# Editing a minibinder against a helix-turn-helix protein

The target is a helix-turn-helix domain-containing protein.

Target sequence: MNLRDYLKEKHITQLQFGKLTGLSQVHVSRVLGGYERFSPEKALRVAEVTNFEVTPHELRPDIYPNPTDGLPVGFKANTPNASELIHENQA

Starting binder: LKAIKDAFYEASFRIRDRFNSALAKQAHEVMEERKKGLSSAGALEALSEQLDAEGDAIAEPFYAVMDKIESRFEAEMKKLEKLLGGSSNN

Backbone model:
């Protein structure tokens, strides 16, 4: 999933996400607005903080061309359908 | 009451998103103007960090106000839940 949708679904503000990742909130906002891109190191940090629900491929497809690039060895993200089903708990 | 809470947080999310988008756009325009005459990667990186810090300082009072609004809303919802009494248990 893309980072904007992740933040919306998890109810995380861009300020809170900046604190979780050690990034400036304005830097996060500039990247989300399409004015900047995360550096390769920052892209990995962002992906790690999201528990790889946002992948390095999603953040920098020019650097991580395969959907599994930058994922940790032994980490298995759920399939999008299975994760989506589990995530749709009743409110 | 849950529907009211959900609507409030959806509106709060939209307000924050509009502010962040406007600030990001303005920061981009300032970056493009100030980078004129800079050619080294180090100078551009330093400018970007400076603009991030300036933007964070601008955003800080906005987020403080948003946090106060959300805290007040939660306090008023708690009072309303108590007035509705036996159906909420708290």
């Amino acid at each position: 999933m893309n980072l904007r949708d992740y933040l919306k679904e998890k109810h995380i503000t861009q300020l809170q996400f900046g604190k979780l990742t050690g990034l400036s909130q304005v830097h996060v906002s500039r990247v989300l607005g399409g004015y900047e891109r995360f550096s390769p190191e920052k892209a990995l940090r962002v992906a790690e903080v999201t528990n790889f629900e946002v992948t390095p491929h999603e953040l920098r497809p020019d650097i991580y061309p395969n959907p599994t690039d930058g994922l940790p060895v032994g980490f298995k993200a759920n399939t999008p359908n299975a994760s989506e089903l589990i995530h749709e708990n009743q409110a | 009451l849950k529907a009211i809470k959900d609507a409030f947080y959806e509106a709060s999310f939209r307000i924050r998103d509009r502010f962040n988008s406007a600030l990001a756009k303005q920061a981009h325009e300032v970056m493009e103007e100030r980078k004129k005459g800079l050619s080294s990667a180090g100078a551009l990186e330093a400018l970007s960090e400076q603009l991030d810090a300036e933007g964070d300082a601008i955003a800080e009072p906005f987020y403080a106000v948003m946090d106060k609004i959300e805290s007040r809303f939660e306090a008023e919802m708690k009072k309303l839940e108590k007035l509705l009494g036996g159906s909420s248990n708290n």

All structures and binding effects here are model predictions, so experiments could show something different.

## Round 1: N20H and Y63V

With N20H and Y63V together, computed binding goes down. In the starting binder, N20 on helix 1 hydrogen-bonds to target Q14 and Q25, while Y63 on helix 2 rests against target L15 and Q25. The variant cannot be placed reliably, and either edit could be responsible. The start remains the running best.

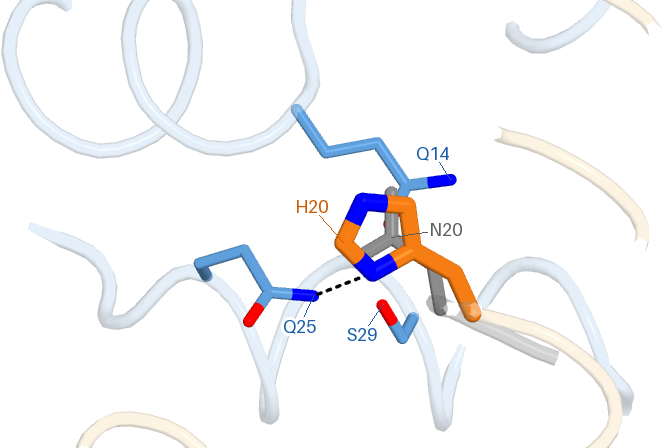
Binder edit N20H near target Q14, Q25 and S29, with the old side chain gray, the new one orange and target residues blue. The close-ups each come from a single predicted structure, whose polar contacts are dashed; a bond that most other predictions lack is treated as absent in the text.

## Round 2: D17L and D56A

D17L and D56A send computed binding sharply down. Binder D17 forms a salt bridge with target R4, and binder D56 hydrogen-bonds to target S24 and the backbone of Q25 and V26. Leucine and alanine side chains can make none of these bonds, which may explain why no dependable pose emerges. Both edits are dropped.

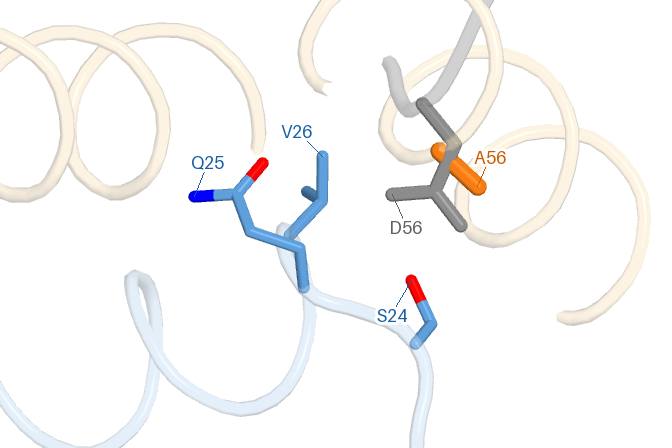
Binder edit D56A, overlaid on the earlier design's pose, with target S24, Q25 and V26.

## Round 3: D52N

After D52N, on helix 2, computed binding goes up. The aspartate lies against target S24 and H27. Asparagine keeps those contacts, adds target V26 and hydrogen-bonds to target R30. Elsewhere, binder S48 gains a hydrogen bond to target E36, and binder F13 meets target L7.

Asparagine is about the size of aspartate but neutral, so it plausibly sits more comfortably near the target's acidic E36. D52N joins the running best.

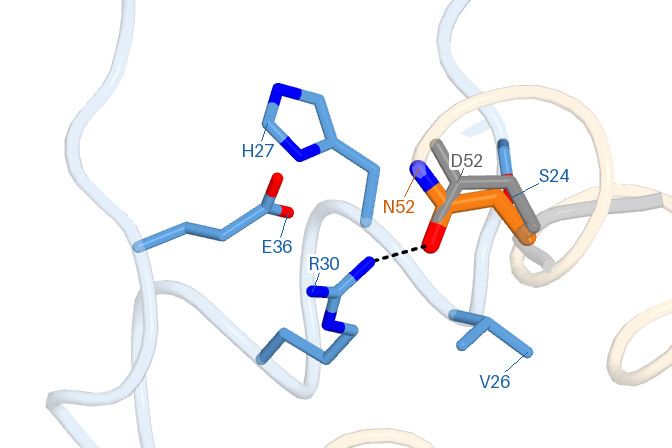
Binder edit D52N among target S24, V26, H27, R30 and E36.

## Round 4: H28T

H28T, on helix 1, brings computed binding down. The histidine leans on target Y35, and threonine keeps that contact while adding a hydrogen bond to target R30. The contacts do not explain the decline, and the running best is unchanged.

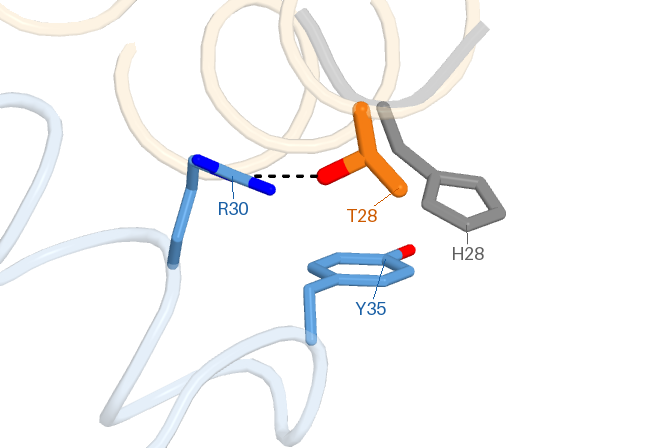
Binder edit H28T by target R30 and Y35, with the old binder overlaid on the new pose.

## Round 5: R16Q and Y63W

When R16Q is paired with Y63W, computed binding goes down. Glutamine touches target T13, as arginine does. Tryptophan retains the tyrosine's contacts with target L15 and Q25 and adds a hydrogen bond to the latter. No lost contact points to either edit, and the pair is set aside.

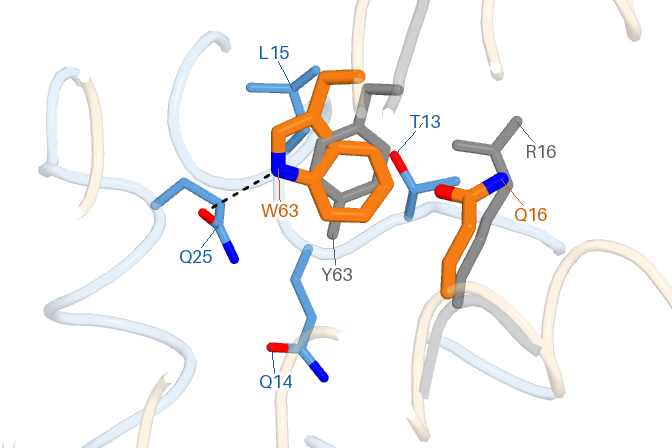
Binder edits Y63W and R16Q with target T13, Q14, L15 and Q25.

## Round 6: E49W and N52E

Combining E49W and N52E drives computed binding far down. Binder E49 has no stable target contact, whereas binder N52 fits against target S24, V26 and H27 and bonds to R30. Glutamate may put a longer, negative side chain too near target E36, but the pose is uncertain and the tryptophan could also contribute. Neither edit is kept.

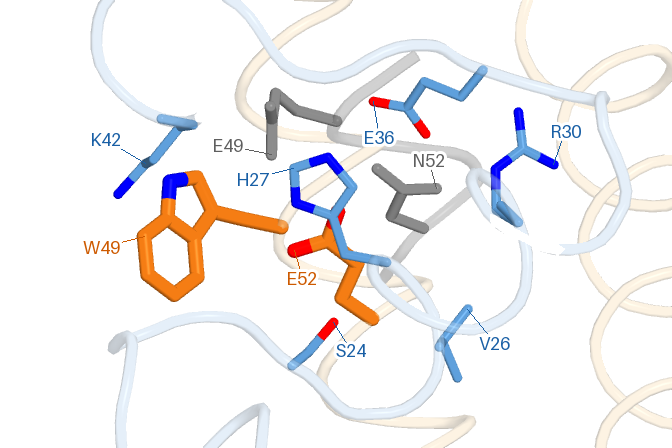
Binder edits N52E and E49W with target S24, V26, H27, R30, E36 and K42.

## Round 7: D56V

D56V alone takes computed binding steeply down, leaving no trustworthy pose. Valine has no side-chain oxygen to accept hydrogen bonds from target S24 or the backbone of Q25 and V26. Those bonds probably anchor the binder's helix 2, and D56 stays.

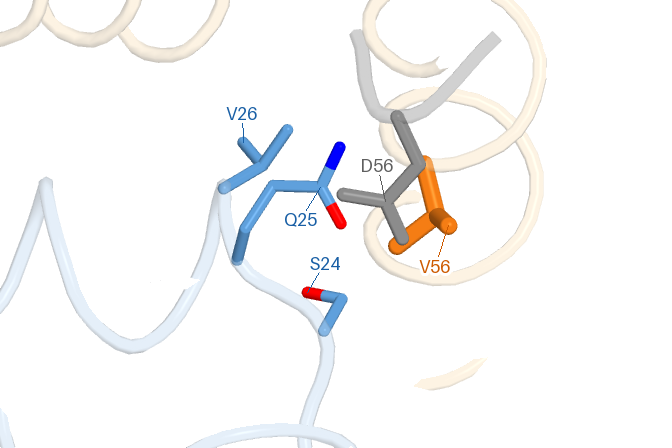
Binder edit D56V facing target S24, Q25 and V26.

## Round 8: H28V

With H28V, computed binding goes a long way down. The histidine contacts target Y35, but the valine variant has no reliable placement. Similarly shaped threonine costs less in round 4, perhaps because its hydroxyl partly compensates for the lost ring. The edit is discarded.

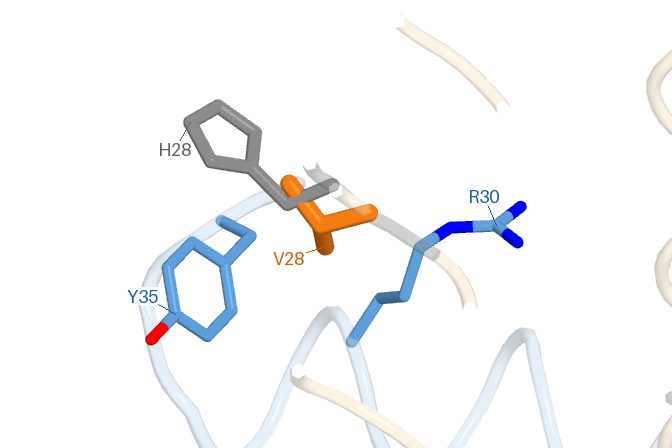
Binder edit H28V beside target R30 and Y35.

## Round 9: R16Q and M31Y

R16Q and M31Y, both on helix 1, move computed binding up. Glutamine only grazes target T13, where arginine makes fuller contact, and tyrosine, like methionine, scarcely reaches target R30. Meanwhile, binder F13 leaves target L7 and gains target I12 and T13.

That repacking may help, although neither edit can be credited alone. Both enter the running best, alongside D52N.

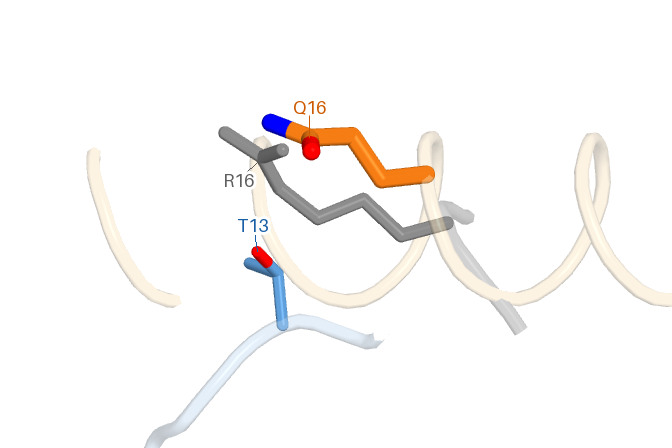
Binder edit R16Q next to target T13.

## Round 10: H28T

H28T is applied to the updated running best, and computed binding goes up. As in round 4, threonine preserves the contact with target Y35 and adds a hydrogen bond to target R30.

The binder now carries Q16 and Y31, so the edit's value appears to depend on the surrounding sequence, even though its own contacts are the same. T28 is carried forward.

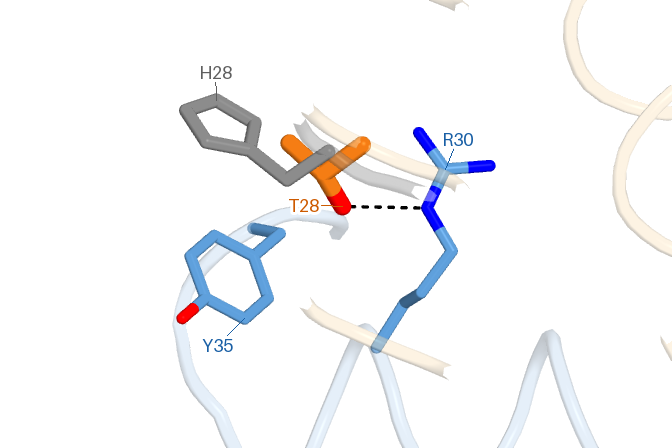
Binder edit H28T with target R30 and Y35.

## Round 11: T28S and L51V

Adding T28S and L51V pushes computed binding up. Serine keeps threonine's hydroxyl, its bond to target R30 and its contact with target Y35. On helix 2, valine brushes target R30, where leucine has no lasting contact.

Binder D56 also settles against target V26, while binder N20 loses its hydrogen bonds to target Q14 and Q25. Each edit's share of the gain is unknown, and both join the running best.

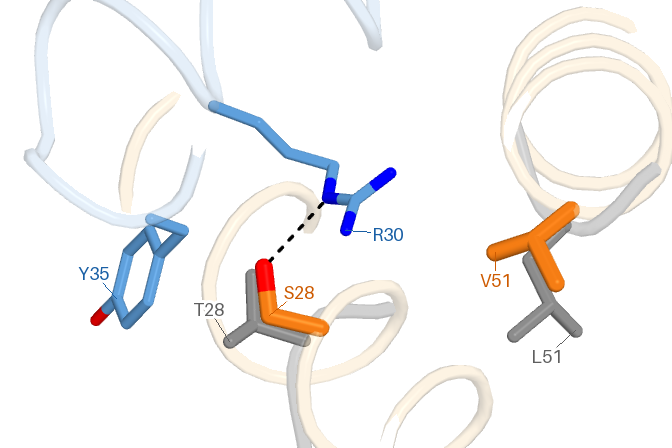
Binder edits T28S and L51V near target R30 and Y35.

## Round 12: F13L

Following F13L, on helix 1, computed binding goes down. Phenylalanine spans target K8, H11 and T13, whereas leucine only skims T13. The broad ring seems to cover this patch better, and a regained bond from binder N20 to target Q25 does not make up the difference. Binder F13 stays.

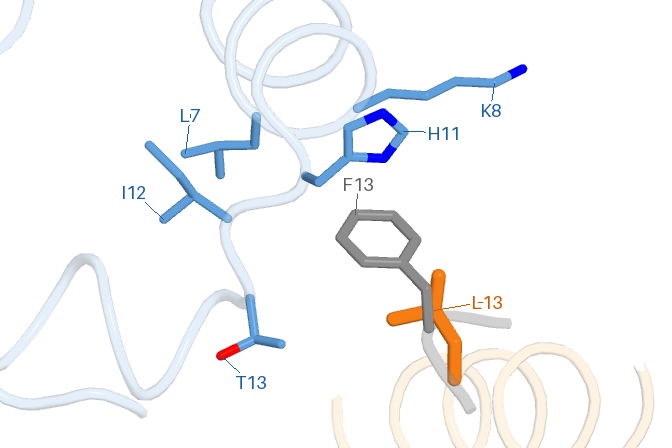
Binder edit F13L with target L7, K8, H11, I12 and T13.

## Round 13: S28F

S28F moves computed binding down. Phenylalanine still meets target Y35 but cannot supply serine's hydrogen bond to target R30, and binder D56 loses its packing against target V26. A small polar side chain seems to suit this version of the binder better, so serine remains.

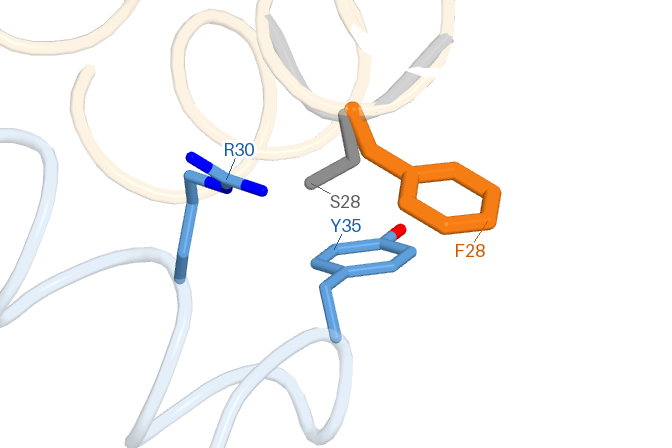
Binder edit S28F alongside target R30 and Y35.

## Round 14: E10N and V51W

With E10N and V51W, computed binding goes sharply down. Binder E10 and V51 make only glancing contact with target H11 and R30, respectively. Bulky tryptophan might crowd the interface, but no convincing pose emerges, and this round cannot separate the edits. The pair is dropped.

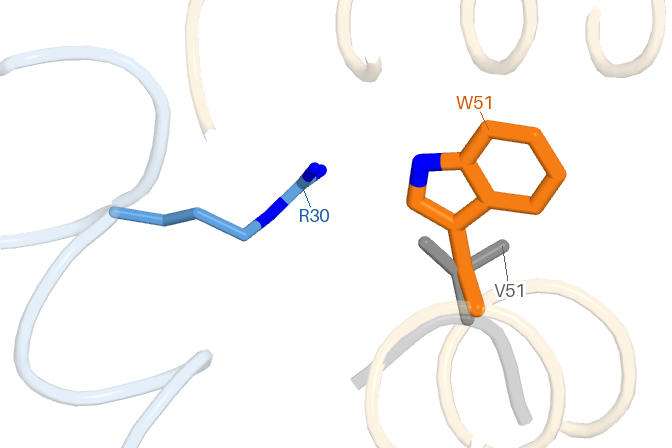
Binder edit V51W near target R30.

## Round 15: E10N

E10N by itself leaves computed binding about level. Both side chains, on helix 1, just brush target H11. This suggests that V51W accounts for the loss in round 14, and that a position with little contact may still have little spare room. The running best keeps E10.

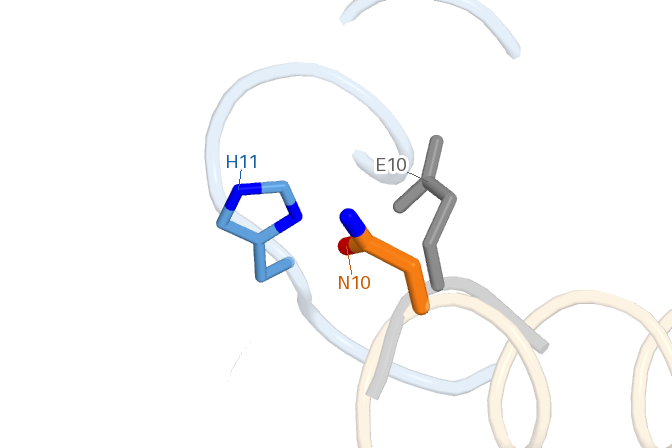
Binder edit E10N beside target H11.

## Round 16: D56H

D56H pulls computed binding far down. Histidine loses the aspartate's hydrogen bonds to target S24 and the neighboring backbone, and hardly reaches target Q25 and V26. Binder N20 recovers its bond to target Q25, but that is not enough. The site appears to need a compact acceptor, and the aspartate is retained.

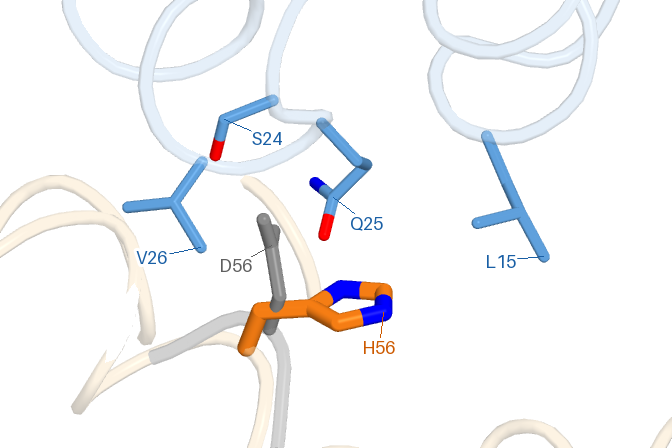
Binder edit D56H with target L15, S24, Q25 and V26.

## Round 17: N52Y

After N52Y, computed binding goes steeply down. Here the asparagine hydrogen-bonds to target R30 and E36. Tyrosine keeps the E36 bond, trades R30 for H27 and adds contact with target S24.

Farther away, binder N20 regains its bond to target Q25, but binder F13 loses target H11 and T13, and binder L23 loses target V26. The larger ring may disturb how helix 1 sits. The edit is not kept.

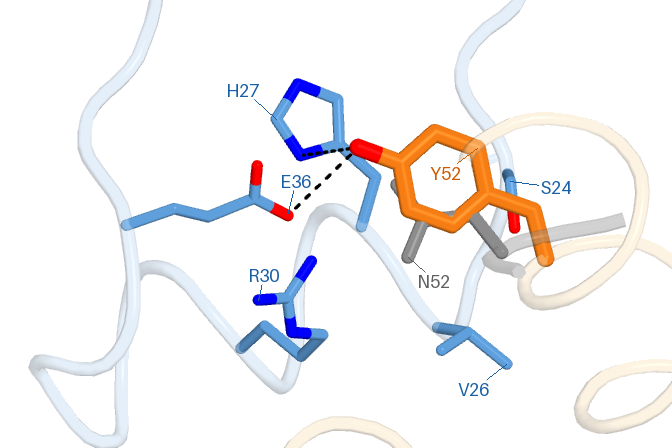
Binder edit N52Y among target S24, V26, H27, R30 and E36.

## What this target wants from a binder

The best design overall comes from round 11. It differs from the start by R16Q, H28S, M31Y, L51V and D52N, and has much stronger computed binding and a confidently predicted interface.

Final binder: LKAIKDAFYEASFRIQDRFNSALAKQASEVYEERKKGLSSAGALEALSEQVNAEGDAIAEPFYAVMDKIESRFEAEMKKLEKLLGGSSNN

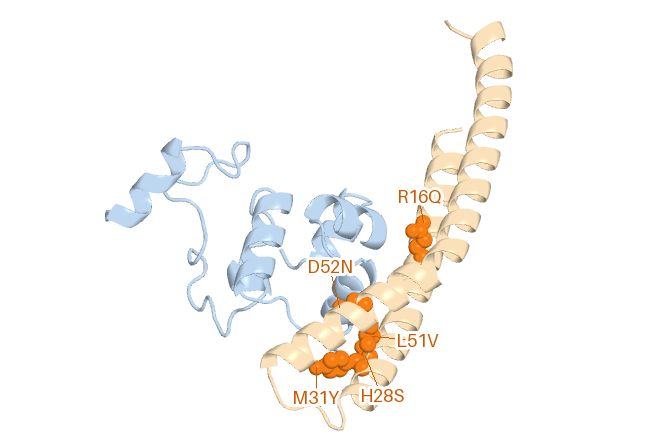
The final complex, with the target pale blue, the binder pale orange and side chains that differ from the start as orange spheres.

On binder helix 2, the predictions favor aspartate at 56, bonded to target S24 and the backbone of Q25 and V26. They also favor compact, neutral asparagine at 52, which joins binder S48 in bonding to target R30 and E36.

On helix 1, they favor an aromatic ring at 13 across target K8, H11 and T13. Once binder Q16 and Y31 are present, they prefer a small hydroxyl side chain at 28, reaching target R30 and Y35.

Binder D17 pairs with target R4, binder N20 meets target Q14, and binder Y63 covers target L15 and Q25, though none is edited alone. Binder L23, A24 and K25 supply further packing and remain untested.

The predictions argue against replacing binder D56, shrinking F13, adding bulky rings at 52 and probably 51, or placing a purely hydrophobic side chain at 28. An extra hydrogen bond does not guarantee better computed binding, so each edit needs judging within the design that carries it.